Scientist: The target is the bacterial PhnB protein: MNTIELDMIVTDSLVALRTYRSVFDVAVIQETSFDPGLNEAVFSIYGLTIHLLDENPDYQLAAPKENQIFPFWINVTVSDINITFNKALNSGFTEIQPITNIPDFGVSNAVLQDPFGYQWMLHEVHEEKSPEELEKMMKETFKG

The starting antibody Fv, numbered sequentially along each chain, is: VH: QVQLQESGPGLVAPSQSLSITCTVSGFSLSDQSVNWVRQPPGKGLEWLGMILSRGKTYYNSALKSRLSISKDNSKSQVFLKMNSLHTDDTARYYCARSQFRALAYWGQGTTLTVSS VL: DIVLTQSPASLSASVGETVTITCRASGNIKKRLAWYQQKQGKSPQLLVYYAFLLNDGVPSRFSGSGSGTQYSLKINSLQPEDFGSYYCQHSYRYSSTFGGGTKLEIK

Computed backbone of the complex, before any changes:
């Protein structure tokens, strides 16, 4: 069976695991208990397995630099964007984009940066829209 | 399950040397670093130094010239040595294991009195 | 070396009150800041690590916050068992120091 998982290099994998667990519902699969630079933590978040690896220059493992901008988000669909957003702010995340309700698309979105430099898009679906409805709404929004 | 226990001489004369042993269980010294901390009577905590799992040592800069930390992984023991003792070195001495870059597990400490 | 200035040095408060203890670092320690509680005659116990994460078993009335050079420990709804001394500690790089401590006395 083919599968896909995400590896994230962070300054401290055990700290990162605790941070994500304080914000999201995660299942801890495995974690090591070594000195900083040697740890790995593995968890499942809403069906995705993530491997957290300690930064370690000796193994060419680099965490994001301060103020590094990534051309992607980890997009997470949640049941209550307000609860998750507030948990994130209380757990060291920084607001990048506030909770924004987009009624025409039936969703609310927010973007946060975690303490390790990765960005997360929080996504809540209030009303499911068909692809045809979404395309129609997009055409109405971008007329001109 | 993680335990640390300090043992030392209790009473030492000024100008002599101190040797305190930290015996650990529930983890391997080849995997984890150990720190030393002291607390003079009625006073605050003072970090003394640490030994990393790979053996590198780091010391409080104010005390570095008098301190030596070593270990024997096979015996699960970490050693603190301090030379040229002064009455101001009277304190309770702790060893502690790090987790999350913090001192998550502490021994009960052993008291050293430096008195003539 | 990074110096931690902890304030206040002593504090008296009534059960049920909220108290805040602060720790100021002489340089940016990037949230490598821990808080400890020490009851008289006992070893210190870790309360908070990485500035805001609670150690296992610590009551949720404790919370940590801060970044850069400014950090705080907050105790909501103070209980009689919370009296004792509190210390901050940085572990930035391979160096460490403790703050001077705060003695919390409950009226």
């Amino acid at each position: 069976m083919n599968t896909i998982e995400l590896d994230m290099i962070v300054t401290d994998s055990l700290v990162a695991l605790r941070t994500y667990r304080s914000v999201f519902d995660v299942a801890v699969i495995q974690e090591t208990s070594f000195d900083p630079g040697l740890n790995e933590a593995v968890f499942s978040i809403y069906g995705l397995t993530i491997h957290l690896l300690d930064e370690n220059p000796d193994y060419q493992l680099a965490a994001p630099k301060e103020n590094q901008i990534f051309p992607f988000w980890i997009n997470v669909t949640v049941s209550d964007i307000n609860i998750t957003f507030n948990k994130a702010l209380n757990s060291g995340f920084t607001e990048i984009q506030p909770i924004t309700n987009i009624p025409d698309f039936g969703v609310s979105n927010a973007v946060l940066q975690d303490p390790f430099g990765y960005q997360w898009m929080l996504h809540e679906v209030h009303e499911e829209k068909s692809p045809e409805e979404l395309e129609k709404m997009m055409k109405e929004t971008f007329k001109g | 399950q993680v335990q640390l226990q300090e043992s030392g001489p209790g009473l030492v004369a000024p100008s002599q040397s101190l040797s305190i042993t930290c015996t650990v269980s529930g983890f391997s010294l080849s995997d984890q670093s150990v720190n030393w901390v002291r607390q003079p009577p009625g006073k605050g905590l003072e970090w003394l130094g640490m030994i990393l799992s790979r053996g590198k040592t780091y010391y409080n800069s104010a005390l570095k010239s008098r301190l030596s930390i070593s270990k024997d992984n096979s015996k699960s023991q970490v050693f603190l040595k301090m030379n040229s003792l002064h009455t101001d070195d009277t304190a309770r001495y702790y060893c502690a294991r790090s987790q999350f870059r913090a001192l998550a597990y502490w021994g009960q400490g052993t008291t050293l009195t430096v008195s003539s | 070396d990074i110096v931690l200035t902890q304030s206040p040095a002593s504090l008296s408060a009534s059960v049920g009150e909220t108290v805040t203890i602060t720790c100021r670092a002489s340089g940016n320690i990037k949230k490598r800041l821990a808080w400890y509680q020490q009851k008289q005659g006992k070893s210190p116990q870790l309360l908070v690590y990485y500035a805001f994460l609670l150690n296992d078993g610590v009551p949720s009335r404790f919370s940590g916050s801060g970044s850069g050079t400014q950090y705080s420990l907050k105790i909501n709804s103070l209980q009689p068992e919370d009296f004792g001394s509190y210390y901050c500690q940085h572990s930035y790089r391979y160096s460490s120091t403790f703050g001077g401590g705060t003695k919390l006395e409950i009226k």

Colleague: All structures and binding outcomes here are computed predictions, not measurements.

Scientist: What does VH D31F, in CDR-H1, do?

Colleague: Predicted binding is weaker, so the start remains the running best. VH Asp31 rests against target Phe34 and shares a backbone hydrogen bond with target Asp35. The mutant has no reliable modelled placement, so the cause is unclear.

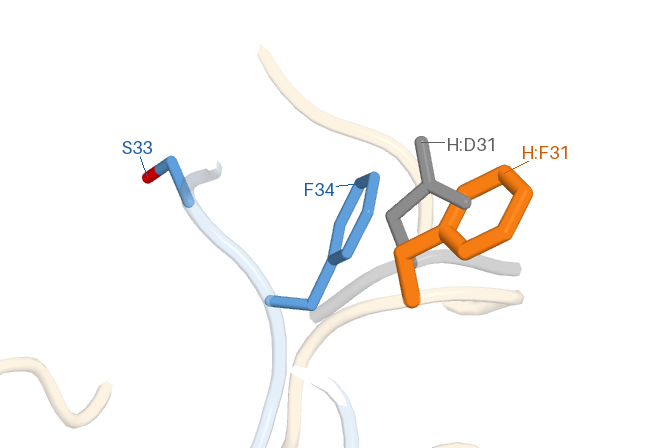
VH D31F near target Ser33 and Phe34, with the old side chain gray, the new one orange and target residues blue. These views use one predicted model apiece and draw its polar contacts as dashes; the description keeps to bonds found in a majority of the models.

Scientist: And VL Y50F, in CDR-L2?

Colleague: It strengthens predicted binding and becomes the running best. VL Tyr50 touches target Val15 and Phe116. Phenylalanine keeps both and adds target Pro115, while VL Tyr49 gains contact with target Arg18. This nonpolar patch probably suits a ring without a hydroxyl.

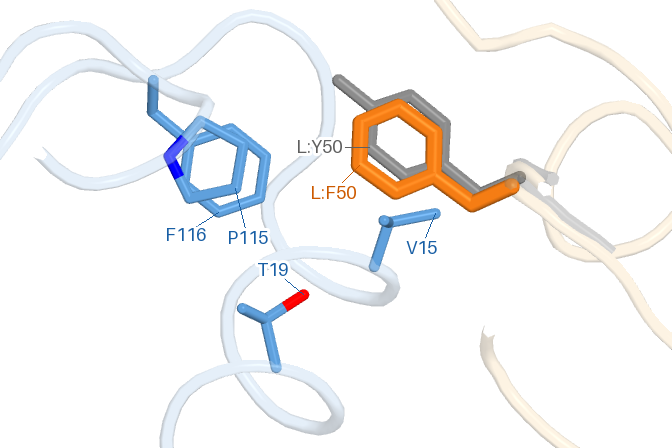
VL Y50F with target Val15, Thr19, Pro115 and Phe116.

Scientist: What about VH F100Y, in CDR-H3?

Colleague: Predicted binding weakens, so VH Phe100 stays. Its ring lies against target Leu14, Val15 and Arg18. Tyrosine adds a hydrogen bond to that arginine but loses the valine, suggesting that the polar bond does not repay the lost hydrophobic contact.

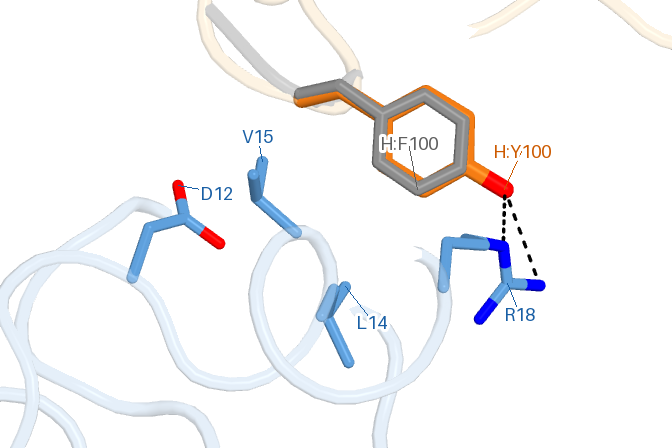
VH F100Y with target Asp12, Leu14, Val15 and Arg18.

Scientist: How does VL Y49D+F50M+F52T fare?

Colleague: Predicted binding is much weaker, and the mutant is dropped. In the running best, VL framework residue Tyr49 meets target Arg18, VL Phe50 covers the nonpolar patch, and VL Phe52 lies on target Thr19, Ser91 and Gly92. The replacements cannot be placed with confidence. Losing the broad aromatic surfaces plausibly hurts, but no single mutation can be blamed.

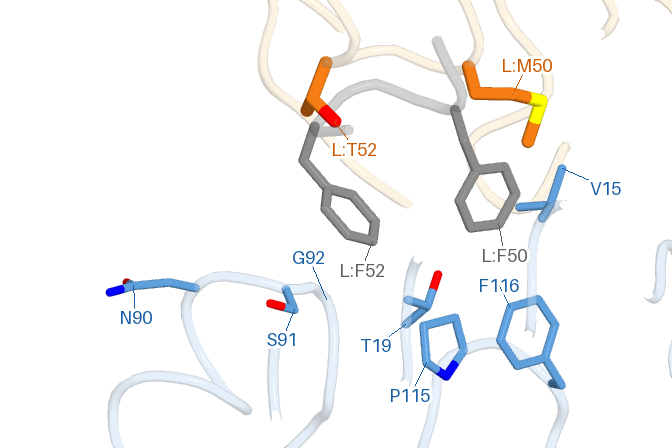
VL F50M+F52T with target Val15, Thr19, Ser91, Gly92, Pro115 and Phe116.

Scientist: What happens with VH Q32S, in CDR-H1?

Colleague: It greatly weakens predicted binding, so VH Gln32 stays. The glutamine hydrogen-bonds to both the backbone and side chain of target Ser33 and leans on target Phe34. Serine may be too short to make those bonds, though its position is uncertain.

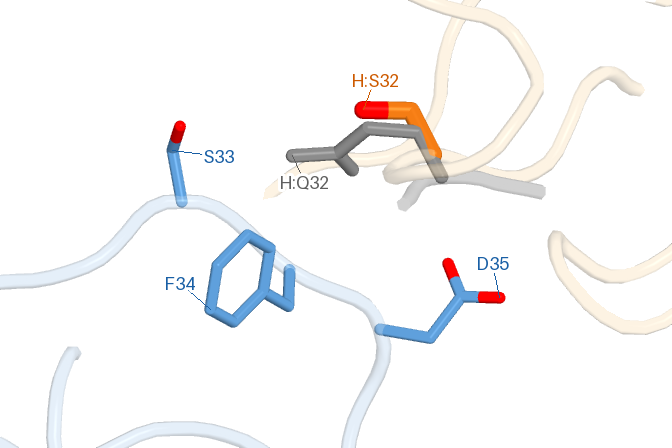
VH Q32S with target Ser33, Phe34 and Asp35.

Scientist: And VH Q32S + VH R101M + VL L53S?

Colleague: Predicted binding is far weaker, leaving the running best unchanged. VH Arg101, in CDR-H3, forms a salt bridge with target Asp12, hydrogen-bonds to the backbone of target Thr11 and touches target Pro36. VL Leu53, in CDR-L2, sits against target Arg18 and Thr19. No dependable arrangement emerges for the mutant. Since VH Q32S alone causes a large loss, this says little about the other two mutations.

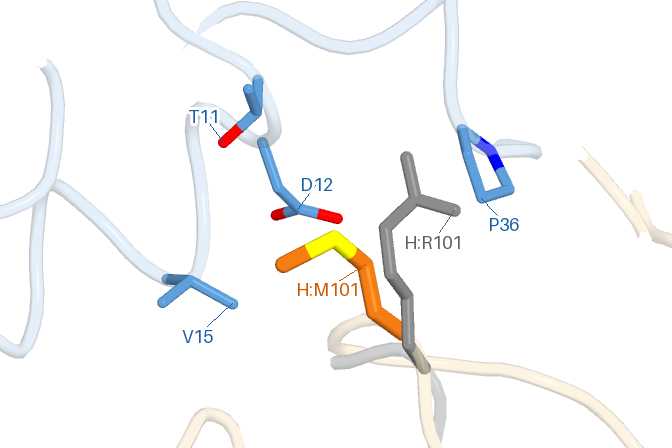
VH R101M with target Thr11, Asp12, Val15 and Pro36.

Scientist: What does VL L53H do by itself?

Colleague: Predicted binding becomes much weaker, and leucine is retained. Histidine's contacts are unresolved, but a rigid, polar ring may fit poorly where leucine meets target Arg18 and Thr19. Although arginine is charged, its hydrocarbon stem can favor a nonpolar neighbor.

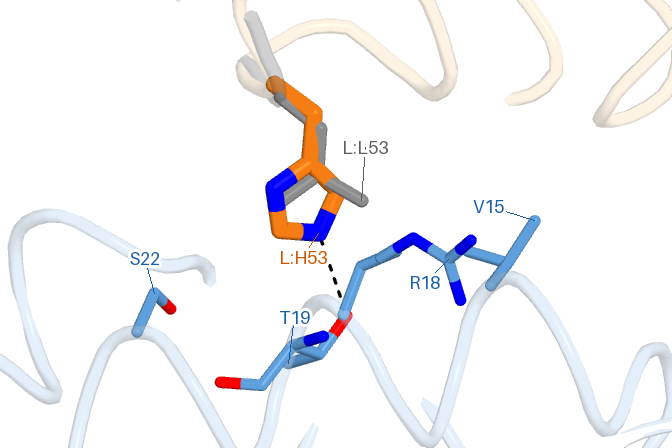
VL L53H with target Val15, Arg18, Thr19 and Ser22.

Scientist: How about VH R101L?

Colleague: Predicted binding is stronger, so it joins VL Y50F in the running best. Leucine gives up the salt bridge and the hydrogen bond, and simply rests against target Asp12 and Pro36. Elsewhere, VL Arg32 gains a salt bridge with target Glu55, VL Tyr92 hydrogen-bonds to the same glutamate, and VL Arg93 reaches target Pro57. The smaller side chain may let VL settle against the target, outweighing the local losses.

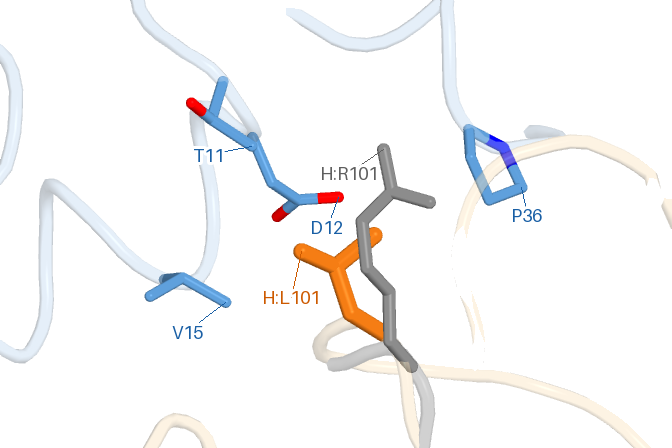
VH R101L with target Thr11, Asp12, Val15 and Pro36.

Scientist: What comes of VH D31F + VH S33G + VL K31H?

Colleague: This mutant has stronger predicted binding, and all three mutations carry forward. VH Phe31 keeps the aspartate's contact with target Phe34 and its backbone bond to target Asp35. VH Gly33 loses serine's side-chain bond to that aspartate but retains the backbone one. VL His31, in CDR-L1, only grazes target Gly92 and Pro115, as lysine does. VH Gln32 gains packing against target Ser33, while the VL Arg32 salt bridge disappears.

Scientist: Why does VH D31F fare differently here?

Colleague: Glycine might give the loop room or flexibility to accommodate the ring. However, the running best has also changed since the single mutant, so none of the three can take the credit.

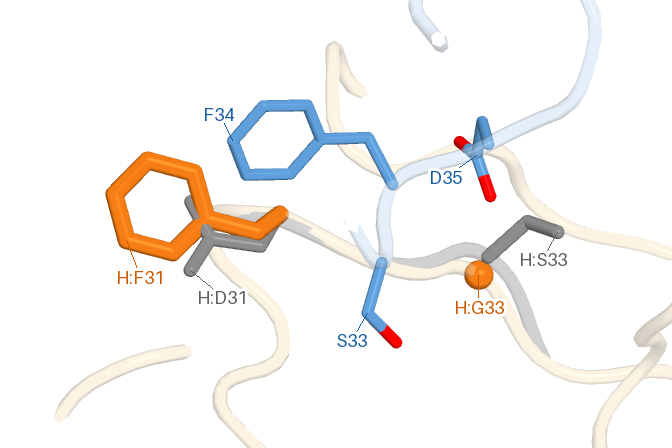
VH D31F+S33G with target Ser33, Phe34 and Asp35.

Scientist: And VH R54F, in CDR-H2?

Colleague: Predicted binding is essentially unchanged, so the mutation is not kept. VH Arg54 only brushes target Tyr59, whereas phenylalanine lies against target Leu38. VL Asn28 gains a hydrogen bond to target Glu66, and VL Tyr49 shifts from target Arg18 to Val15. New contacts need not bring a net benefit.

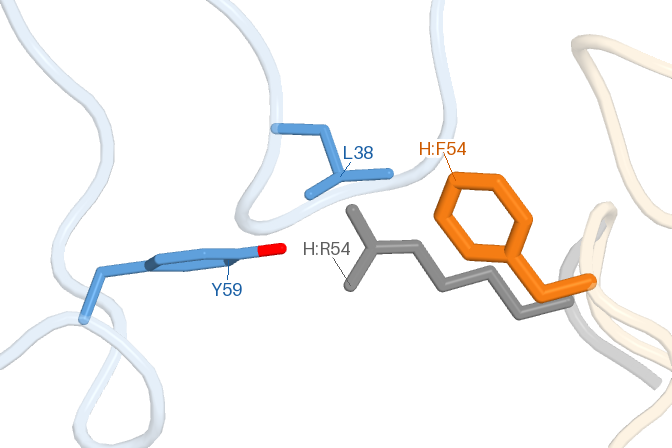
VH R54F with target Leu38 and Tyr59.

Scientist: What is the effect of VL F50L?

Colleague: Predicted binding weakens sharply, and VL Phe50 stays. Leucine has no trustworthy placement where the ring covers target Val15, Pro115 and Phe116. Both tyrosine and phenylalanine engage this patch, so it seems to need aromatic size and shape as well as hydrophobicity.

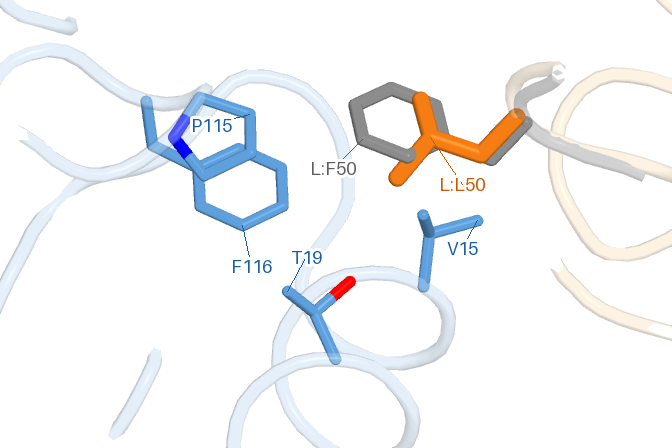
VL F50L with target Val15, Thr19, Pro115 and Phe116.

Scientist: What about VL K30H, in CDR-L1?

Colleague: The result is weaker predicted binding, so lysine remains. Either residue scarcely reaches target Glu66, but in the mutant VL Tyr92 loses its contact with target Thr11 and its hydrogen bond to target Glu55. The cost may be indirect, through a shift in CDR-L3.

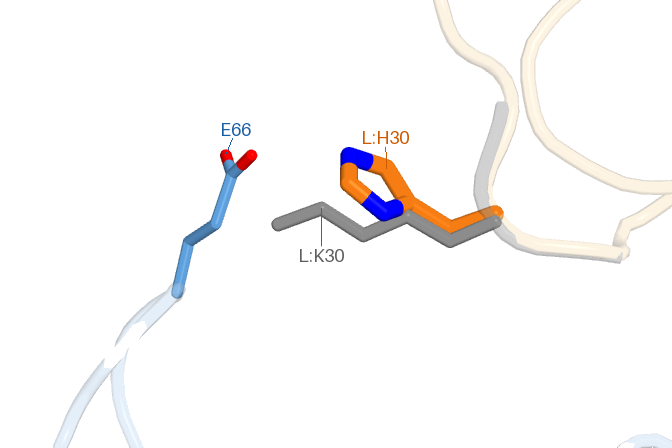
VL K30H with target Glu66.

Scientist: How does VH Q99L + VL Y49D + VL L53N do?

Colleague: Predicted binding is far weaker, and none is kept. VH Gln99, in CDR-H3, makes only marginal contact with target Leu14, while VL Tyr49 and Leu53 both press on target Arg18. Aspartate might seem a natural partner for arginine, but no credible pairing is modelled. Lost packing is a plausible cause, though the mutations cannot be separated.

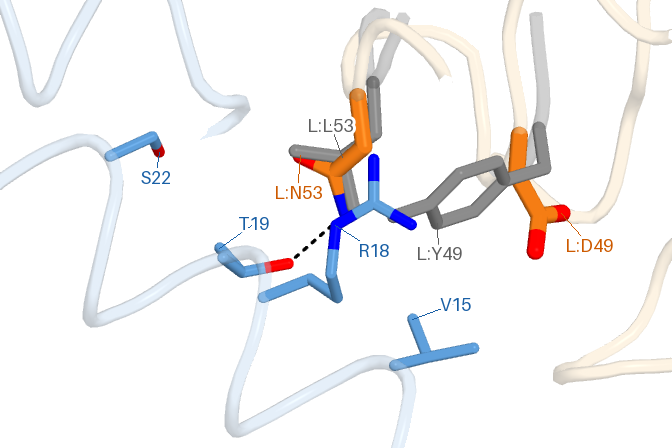
VL Y49D+L53N with target Val15, Arg18, Thr19 and Ser22.

Scientist: And VH R54K + VL Y49H + VL L53F?

Colleague: Predicted binding is much weaker, so the running best stands. VH Lys54 preserves the charge of a peripheral residue, while the VL mutations reshape the surface against target Arg18 and Thr19. Phenylalanine might crowd that spot, or histidine might replace tyrosine poorly, but the mutant's structure is too uncertain to tell.

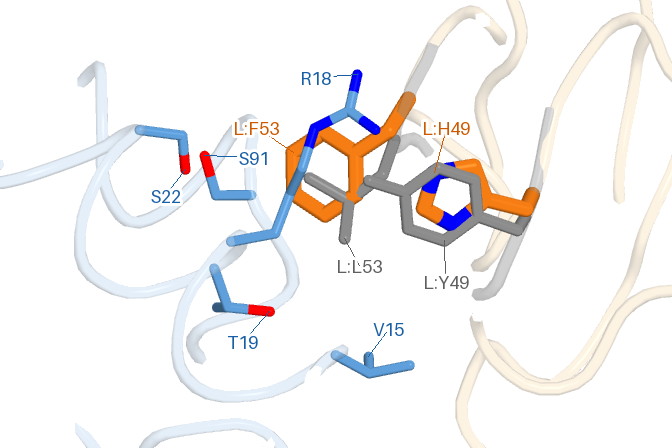
VL Y49H+L53F with target Val15, Arg18, Thr19, Ser22 and Ser91.

Scientist: Which design is best overall?

Colleague: It carries VH D31F+S33G+R101L and VL K31H+Y50F, with a confidently modelled interface and much stronger predicted binding than the start. Its sequence is: VH: QVQLQESGPGLVAPSQSLSITCTVSGFSLSFQGVNWVRQPPGKGLEWLGMILSRGKTYYNSALKSRLSISKDNSKSQVFLKMNSLHTDDTARYYCARSQFLALAYWGQGTTLTVSS VL: DIVLTQSPASLSASVGETVTITCRASGNIKHRLAWYQQKQGKSPQLLVYFAFLLNDGVPSRFSGSGSGTQYSLKINSLQPEDFGSYYCQHSYRYSSTFGGGTKLEIK

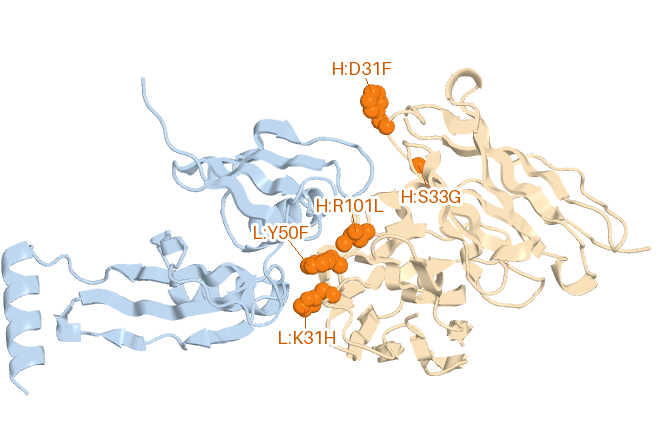
The final complex, with the target pale blue, the binder pale orange and side chains that differ from the start as orange spheres.

Scientist: What does this target want from a binder?

Colleague: The predictions favor aromatic and nonpolar side chains over target Leu14, Val15, Arg18 and Thr19 and the neighboring loops: phenylalanine at VH 100, VL 50 and VL 52, with VL Tyr49 and Leu53. Along target Ser33 to Asp35, they favor hydrogen bonds from VH Gln32, VH Ser53 and the CDR-H1 backbone. Leucine is preferred to arginine at VH 101, despite the nearby target Asp12, while VL Tyr92 and Arg93 supply a hydrogen bond and a salt bridge to target Glu55.

They argue against shortening VH Gln32, adding a ring hydroxyl at VH 100 or VL 50, and placing leucine at VL 50 or histidine at VL 30 or 53. VL Tyr49 and Phe52 change only in combinations, so their individual importance is less certain, and VH Phe31 is favored only alongside other mutations.